The target was an AMP-binding protein from Vibrio tritonius.

Target sequence: AYPTETCIQQRIEETAAKLPHQVAVQSEQGFTLPTELTFAELNAHANQLAHWLVKQGVRPDSRVAVSLERSSELVVALVAILKAGGAYVPMDPGYPEDRLEYMVQDSQPVVLITTNELRSRLGAIPESIQVVNFAGELPWASEST

Starting minibinder sequence: MARIVLPAFADPEEFRRFLEELFEGPEPGPIYVKDNRLYLARDAEEVRRIAEDEDVIPRRFVN

Predicted starting complex, target first:
Amino acid sequence: AYPTETCIQQRIEETAAKLPHQVAVQSEQGFTLPTELTFAELNAHANQLAHWLVKQGVRPDSRVAVSLERSSELVVALVAILKAGGAYVPMDPGYPEDRLEYMVQDSQPVVLITTNELRSRLGAIPESIQVVNFAGELPWASEST
Amino acid sequence: MARIVLPAFADPEEFRRFLEELFEGPEPGPIYVKDNRLYLARDAEEVRRIAEDEDVIPRRFVN
């Protein structure tokens, strides 16, 4: 076994402290987040989302589904899930809508992180699942960085 | 040195390994996002070179 999940989160935190202005993510296209995130920015966004995930009931082995295009947002979301101790469930936004709906039903995540656009393509989602859009004003924006 | 996580969503273990490689070089990062893919490379030129050599590297890292 690798001493990995804690090590990675710690390394990102340490790098954010030591090299806060160094670019961590560089994207051709921006969505909600800037096209360029420093390690300080990546760490801050991931911490905020991780705290929010825990407040939503995410615990070790809780499933957090992510349906986002490859983006700064995806990187933030995945790091946040690692920080919260959750289990990442990938849901490729390119899958047909009925397959995505099946995957939601099958995985029964505590949280589904997606976008307004992708969410609008999905049918009914169980009320037990907290759906959050990585768009506009983010509900975790007030959380600790 | 340069790595790709292909556009299919990698399982959590592959993503974790991708992040471990972020710290392998003399300086960490960045992760580049290009053409709906994630890359680990020293600069944009290296990303472009890797993307042009798709037959050799990127597809094997997809789940």
């Amino acid at each position: 076994a690798y001493p990995t999940e804690t090590c990675i989160q710690q390394r990102i935190e340490e790098t954010a402290a030591k090299l806060p202005h160094q670019v961590a993510v560089q994207s051709e296209q921006g969505f909600t987040l800037p096209t360029e995130l420093t390690f300080a920015e990546l760490n801050a966004h991931a911490n905020q989302l991780a705290h929010w995930l825990v407040k939503q009931g995410v615990r070790p082995d809780s499933r957090v589904a992510v349906s986002l295009e490859r983006s700064s947002e995806l990187v933030v979301a995945l790091v946040a899930i690692l920080k919260a101790g959750g289990a990442y469930v990938p849901m490729d936004p390119g899958y047909p809508e009925d397959r995505l709906e099946y995957m939601v039903q099958d995985s029964q995540p505590v949280v589904l992180i997606t976008t307004n656009e992708l969410r609008s393509r999905l049918g009914a989602i169980p009320e037990s699942i907290q759906v959050v859009n990585f768009a506009g004003e983010l509900p975790w924006a007030s959380e600790s960085t | 040195m340069a790595r790709i996580v292909l556009p299919a969503f990698a399982d959590p273990e592959e993503f974790r390994r991708f992040l471990e490689e972020l710290f392998e070089g003399p300086e960490p990062g960045p992760i580049y996002v290009k053409d709906n893919r994630l890359y680990l490379a020293r600069d944009a030129e290296e990303v472009r070179r890797i993307a042009e050599d798709e037959d050799v590297i990127p597809r094997r890292f997809v789940n």

All structures and changes in binding described here were computed, and none was measured.

## Mutant 1: L38->D

L38, on the binder's third strand, lay against target R70. With L38->D, predicted binding was greatly reduced, and the mutant could not be placed reliably on the target. Aspartate might seem a natural partner for arginine, but leucine probably supplied nonpolar cover that a short, charged side chain could not.

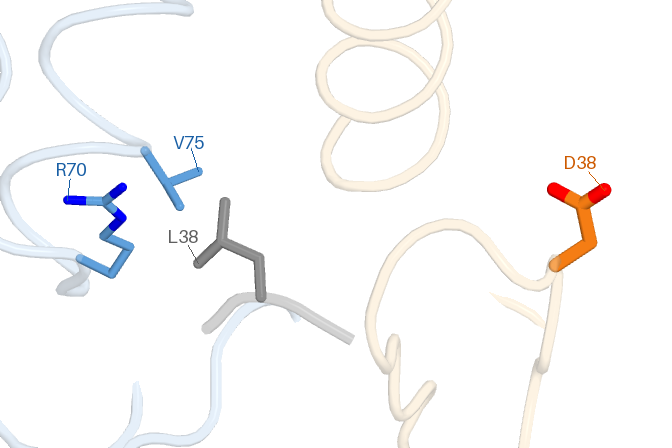
L38->D, overlaid on the parent's pose near target R70 and V75, with the old side chain gray, the new one orange and target residues blue. Only one of the repeated predictions is pictured each time, with dashes for its possible hydrogen bonds; the text goes by what most predictions agree on, which may be fewer bonds.

## Mutant 2: A10->V

A10->V enlarged a binder loop residue that only grazed target Y88 and P90. Predicted binding was essentially unchanged. Valine brushed the same residues just as lightly, so its extra methyl groups apparently found little to engage.

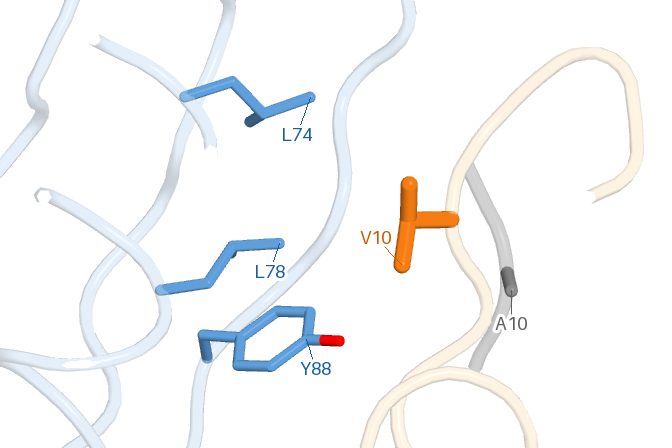
A10->V, shown with target L74, L78 and Y88.

## Mutant 3: P7->L, E13->R and L38->G

This mutant combined P7->L in the first strand, E13->R in the first helix and L38->G in the third strand. Binder P7 and L38 had both rested on target R70, while E13 had no lasting contact. The mutant ranked lower than the parent, and its position on the target was uncertain. Disturbing the packing around R70 was a plausible cause, though the replacements could not be judged separately.

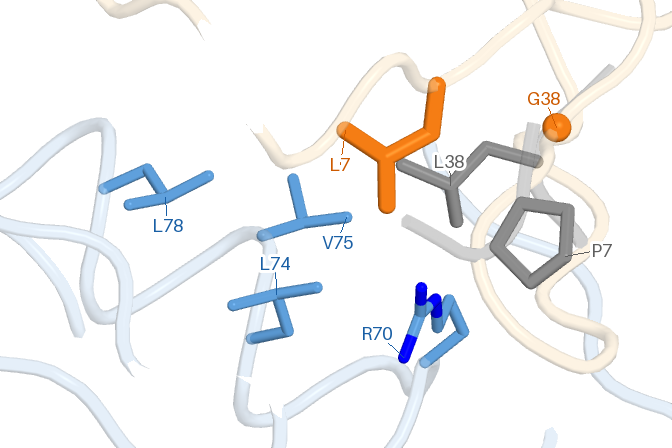
P7->L and L38->G, overlaid on the parent's pose beside target R70, L74, V75 and L78.

## Mutant 4: F9->R

F9->R replaced a binder loop aromatic that touched target R70 and the stretch from P90 to P93. The change was predicted to be harmless. Arginine instead packed against target Y95 and hydrogen-bonded to it, while coming close to the like charge of target R99. Binder A8 gained a backbone hydrogen bond to target R70, and binder F23 reached target F39. The new contacts may have roughly offset those lost.

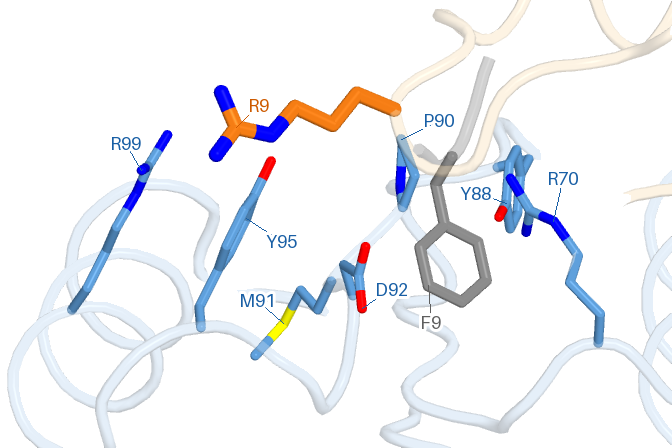
F9->R among target R70, Y88, P90, M91, D92, Y95 and R99.

## Mutant 5: V33->T

V33, in the binder's second strand, paired its backbone with target Q26 and E28 and packed against S27, R70 and S71. V33->T was predicted to be very harmful, leaving no dependable model of the complex. Threonine has nearly the shape of valine, so the likely cost was placing a hydroxyl where a methyl had been sheltered.

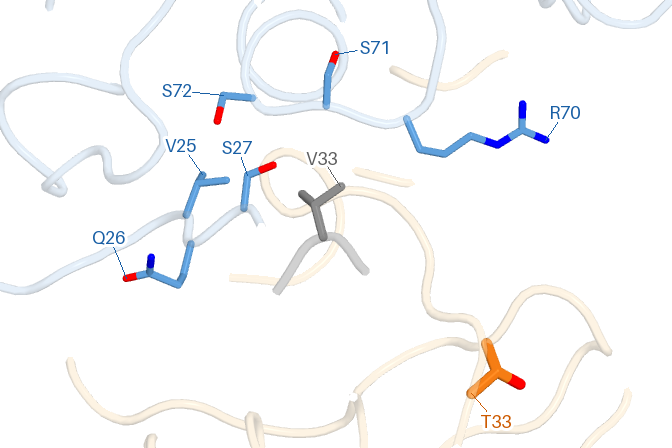
V33->T, overlaid on the parent's pose near target V25 to S27 and R70 to S72.

## Mutant 6: Y32->L

Y32->L altered the neighboring strand residue, which leaned on target Q26. The mutant ranked about level with the parent. Leucine kept the Q26 contact, suggesting that the aromatic ring was dispensable. Elsewhere, binder F23 gained contact with target F39 and binder N36 hydrogen-bonded to target R70, while binder V33 lost touch with target S71.

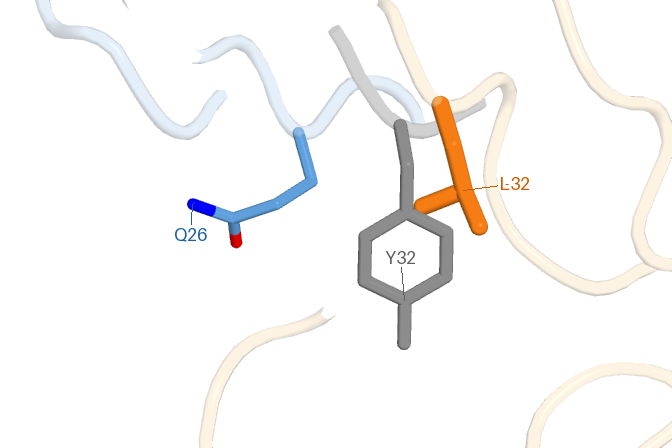
Y32->L beside target Q26.

## Mutant 7: V33->Y

V33->Y put a large aromatic side chain where the binder's valine had sat against target S27, R70 and S71. Predicted affinity decreased, though less sharply than with threonine, and the binding mode was unresolved. Tyrosine was probably too bulky. Together, the two replacements suggested a site suited to something both small and nonpolar.

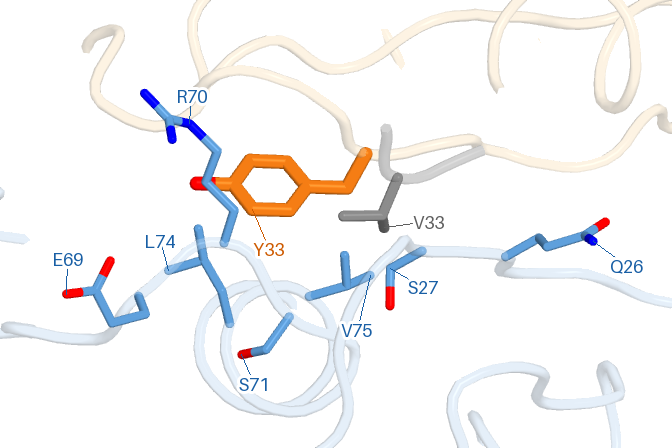
V33->Y with target Q26, S27, E69, R70, S71, L74 and V75.

## Mutant 8: D35->V

D35, in the loop after the binder's second strand, made a backbone hydrogen bond to target E28, although their negative charges lay close together. D35->V greatly reduced predicted binding, and no trustworthy placement emerged. The contacts did not explain this, since removing a repulsion might have helped. Perhaps the branched valine fitted poorly with the backbone shape of the turn.

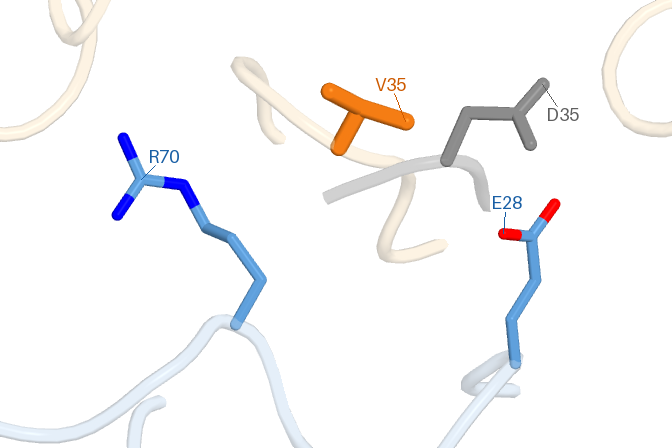
D35->V near target E28 and R70.

## Mutant 9: P7->Y, F23->E and K34->R

Here P7->Y and K34->R in the binder's strands accompanied F23->E in its first helix. P7 had touched target R70, F23 had covered target R11, I12 and T15, and K34 had formed a salt bridge with target E28. The combination ranked far lower, with no well-defined complex. A charge in place of the phenyl ring at position 23 was a likely contributor, but its effect was not isolated.

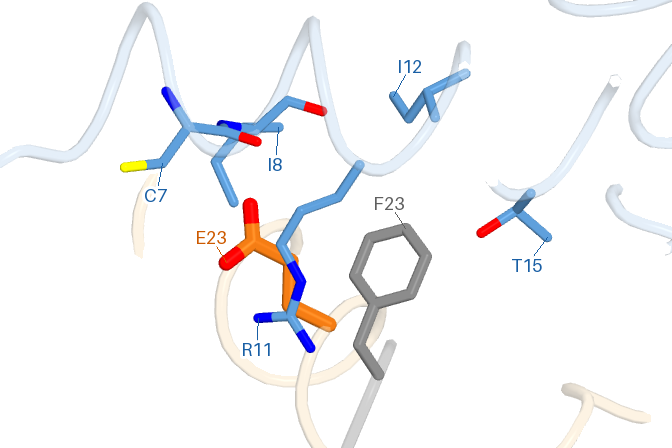
F23->E, overlaid on the parent's pose against target C7, I8, R11, I12 and T15.

## Mutant 10: L6->M, F15->V and L38->K

L6->M changed a first-strand residue with no persistent target contact. F15->V shortened a helix residue that lay on target L78 and L82, and L38->K introduced a charge beside target R70. Predicted binding was reduced, and the mutant's placement was unclear. Valine may have left the leucine patch underfilled, and lysine may have repelled R70. Either would have fitted the result.

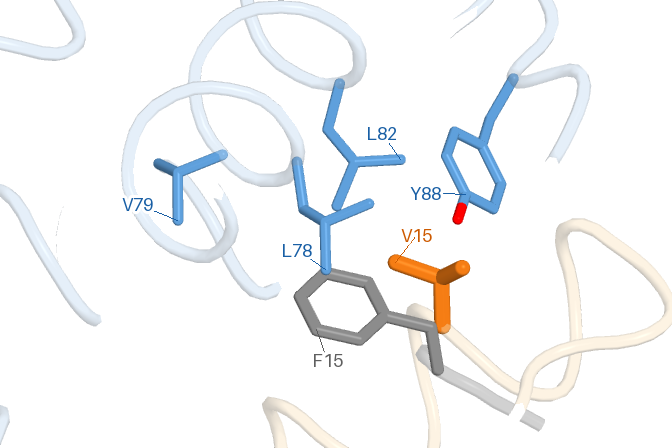
F15->V facing target L78, V79, L82 and Y88.

## Mutant 11: L19->K, E20->G and E27->D

Binder L19 and E20, in the first helix, both touched target I8, while loop residue E27 just skimmed target Q22. With L19->K, E20->G and E27->D together, predicted affinity decreased steeply and no reliable arrangement was found. Lysine brought charge to a nonpolar contact and glycine tends to destabilize helices, so both were plausible causes.

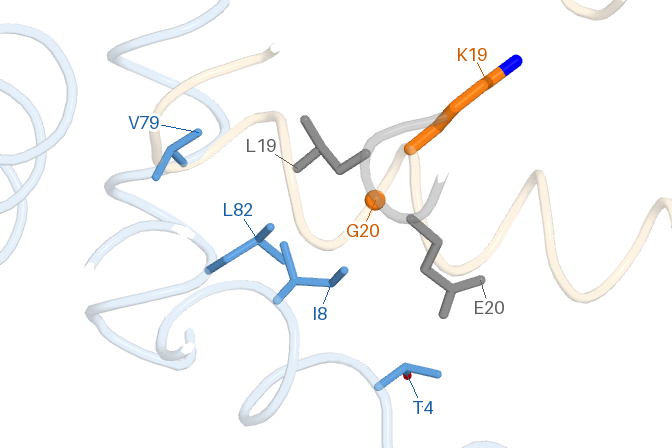
L19->K and E20->G, overlaid on the parent's pose near target T4, I8, V79 and L82.

## Mutant 12: R17->Y, F23->I and D35->R

This mutant carried R17->Y, at a helix position without regular target contact, along with F23->I and D35->R. Binder F23 had packed against target R11, I12 and T15, and binder D35 had bonded through its backbone to target E28. The mutant probably ranked lower, though the difference was uncertain.

Y17 stayed clear of the target, I23 touched target I8 in place of I12, and R35 kept the backbone bond without the charge repulsion. Binder L19 and I31 gained contacts with target V79 and V25, respectively. However, binder F9 left target R70, and binder K34 lost its salt bridge to E28. These losses may have outweighed the gains.

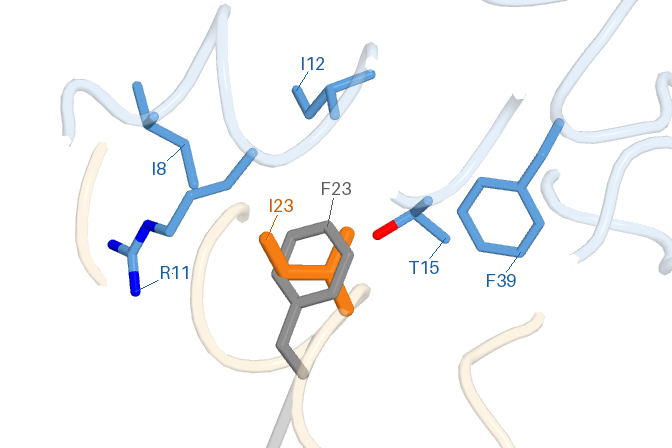
F23->I with target I8, R11, I12, T15 and F39.

## Mutant 13: F15->L, E20->Q and V33->Y

F15->L and E20->Q changed binder helix residues that had touched target L78 and L82, and target I8, respectively. They were joined by V33->Y, at the strand position packed against target S27, R70 and S71. Predicted binding was greatly reduced, and the complex could not be modelled with confidence. V33->Y alone had cost less, so one or both helix replacements may have added to the loss.

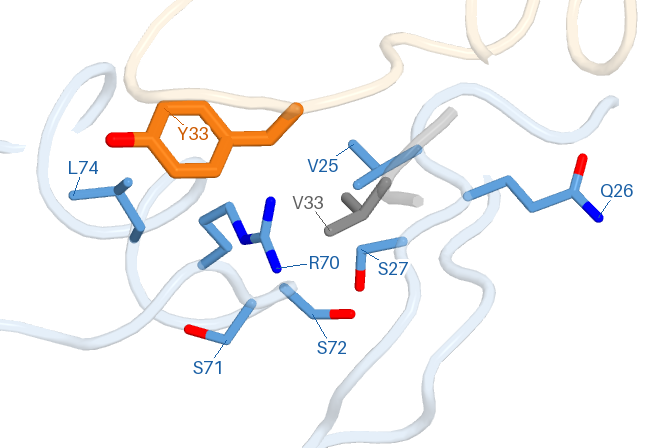
V33->Y amid target V25 to S27, R70 to S72 and L74.

## Mutant 14: P30->I

P30, early in the binder's second strand, rested on target V23 and A24. P30->I greatly improved predicted binding, and this mutant became the parent.

Isoleucine itself made only glancing contact with target V23, A24 and Q26. Binder I31 gained packing against target V25, binder F23 reached target F39, and binder F9 moved to target L78, away from R70, P90 and M91. The benefit was therefore probably indirect. Proline lacks a backbone NH and constrains a strand, whereas isoleucine favors strand geometry and may have steadied the segment that paired with the target.

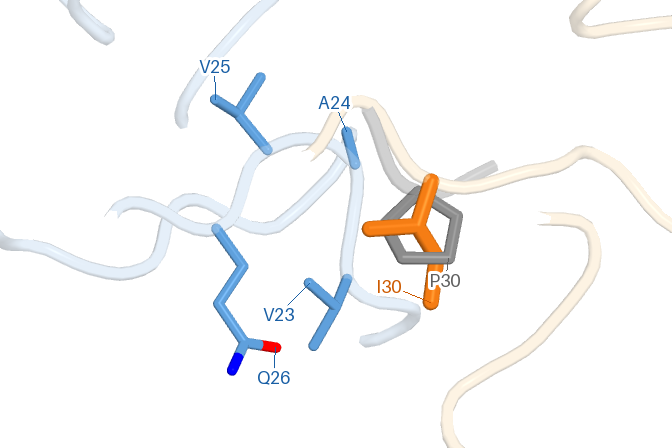
P30->I alongside target V23, A24, V25 and Q26.

## Mutant 15: F9->Y, A10->P and P12->L

F9->Y and A10->P in the binder's loop were combined with P12->L in its first helix. In the parent, which now carried I30, F9 touched target L78, A10 grazed target P90 and Y95, and P12 lay on target Y88. Predicted affinity increased, and all three replacements were carried forward.

Y9 settled among target V66, R70, L74, Y88 and P90 to P93, and hydrogen-bonded to the backbone of target L68. P10 packed against target L78 and made a backbone hydrogen bond to Y88, while L12 spanned target L82 and Y88. Among other shifts, binder A8 met target R70 and binder I30 met target V25, while binder F15 lost Y88 and binder Y32 lost E28. A better anchored, stiffer loop was a likely explanation, but no single replacement could be credited.

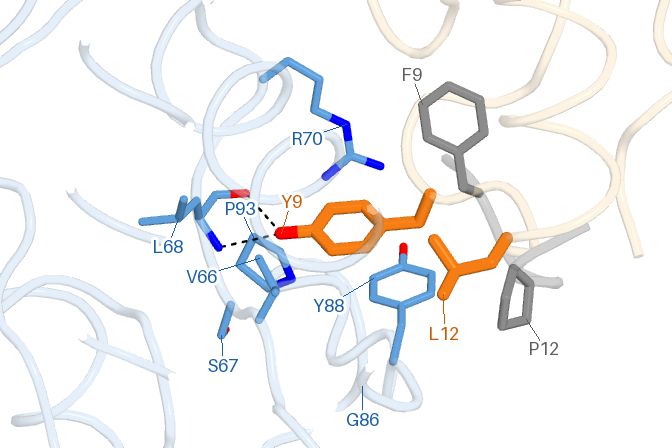
F9->Y and P12->L with target V66 to L68, R70, G86, Y88 and P93.

## Mutant 16: K34->F

K34->F replaced a second-strand lysine that packed against target E28 in the new parent. It was predicted to be very harmful. The binder adopted a different pose, in which F34 had no sustained target contact. Lysine's flexible, positive side chain probably suited the acidic E28 better than a phenyl ring did, even though this parent showed no salt bridge there.

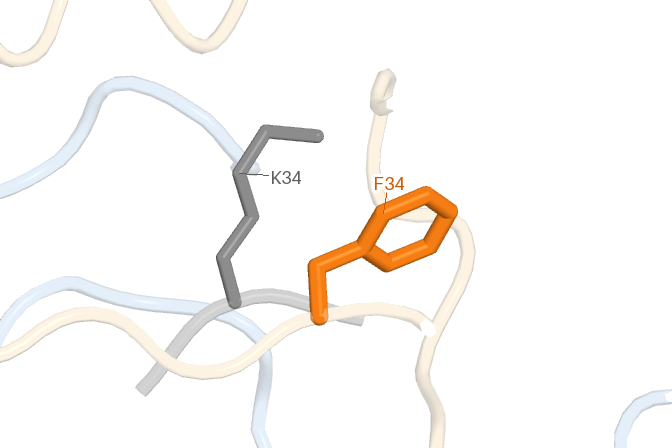
K34->F, with the parent overlaid on the mutant's pose and no target residue near enough to draw.

## The best design and what the predictions favored

Mutant 15 was the best design, carrying F9->Y, A10->P, P12->L and P30->I. It ranked far higher than the starting design, and its interface was predicted with confidence.

Final sequence: MARIVLPAYPDLEEFRRFLEELFEGPEPGIIYVKDNRLYLARDAEEVRRIAEDEDVIPRRFVN

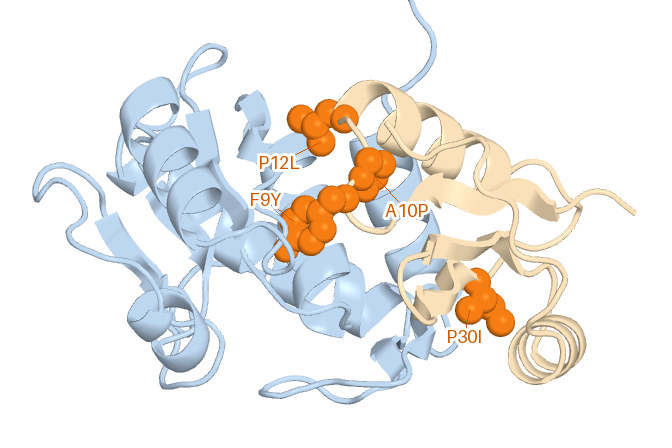
The final complex, with the target pale blue, the binder pale orange and side chains that differed from the start as orange spheres.

The predictions favored a binder strand whose backbone, at I31 and V33, paired with target A24, Q26 and E28. They preferred isoleucine to proline at binder position 30, and small, nonpolar valine to threonine or tyrosine at 33. Position 32 accepted either tyrosine or leucine. Near target E28, they favored keeping K34 and D35 over phenylalanine and valine, respectively. L38 was also best kept, as every mutant with a charge or glycine there ranked lower.

In the best design, nonpolar binder residues covered the target's helices: L12 and F15 around L82, L19 on I8, and F23 across I8, R11, I12, T15 and F39. Binder L22 and P28 also met F39. Shrinking or charging positions 15, 19 and 23 appeared unfavorable, although that evidence came only from combined replacements. The binder's early loop tolerated some variation, but the predictions favored Y9, P10 and L12 together, with the tyrosine filling the space between target R70 and Y88 and bonding to the L68 backbone.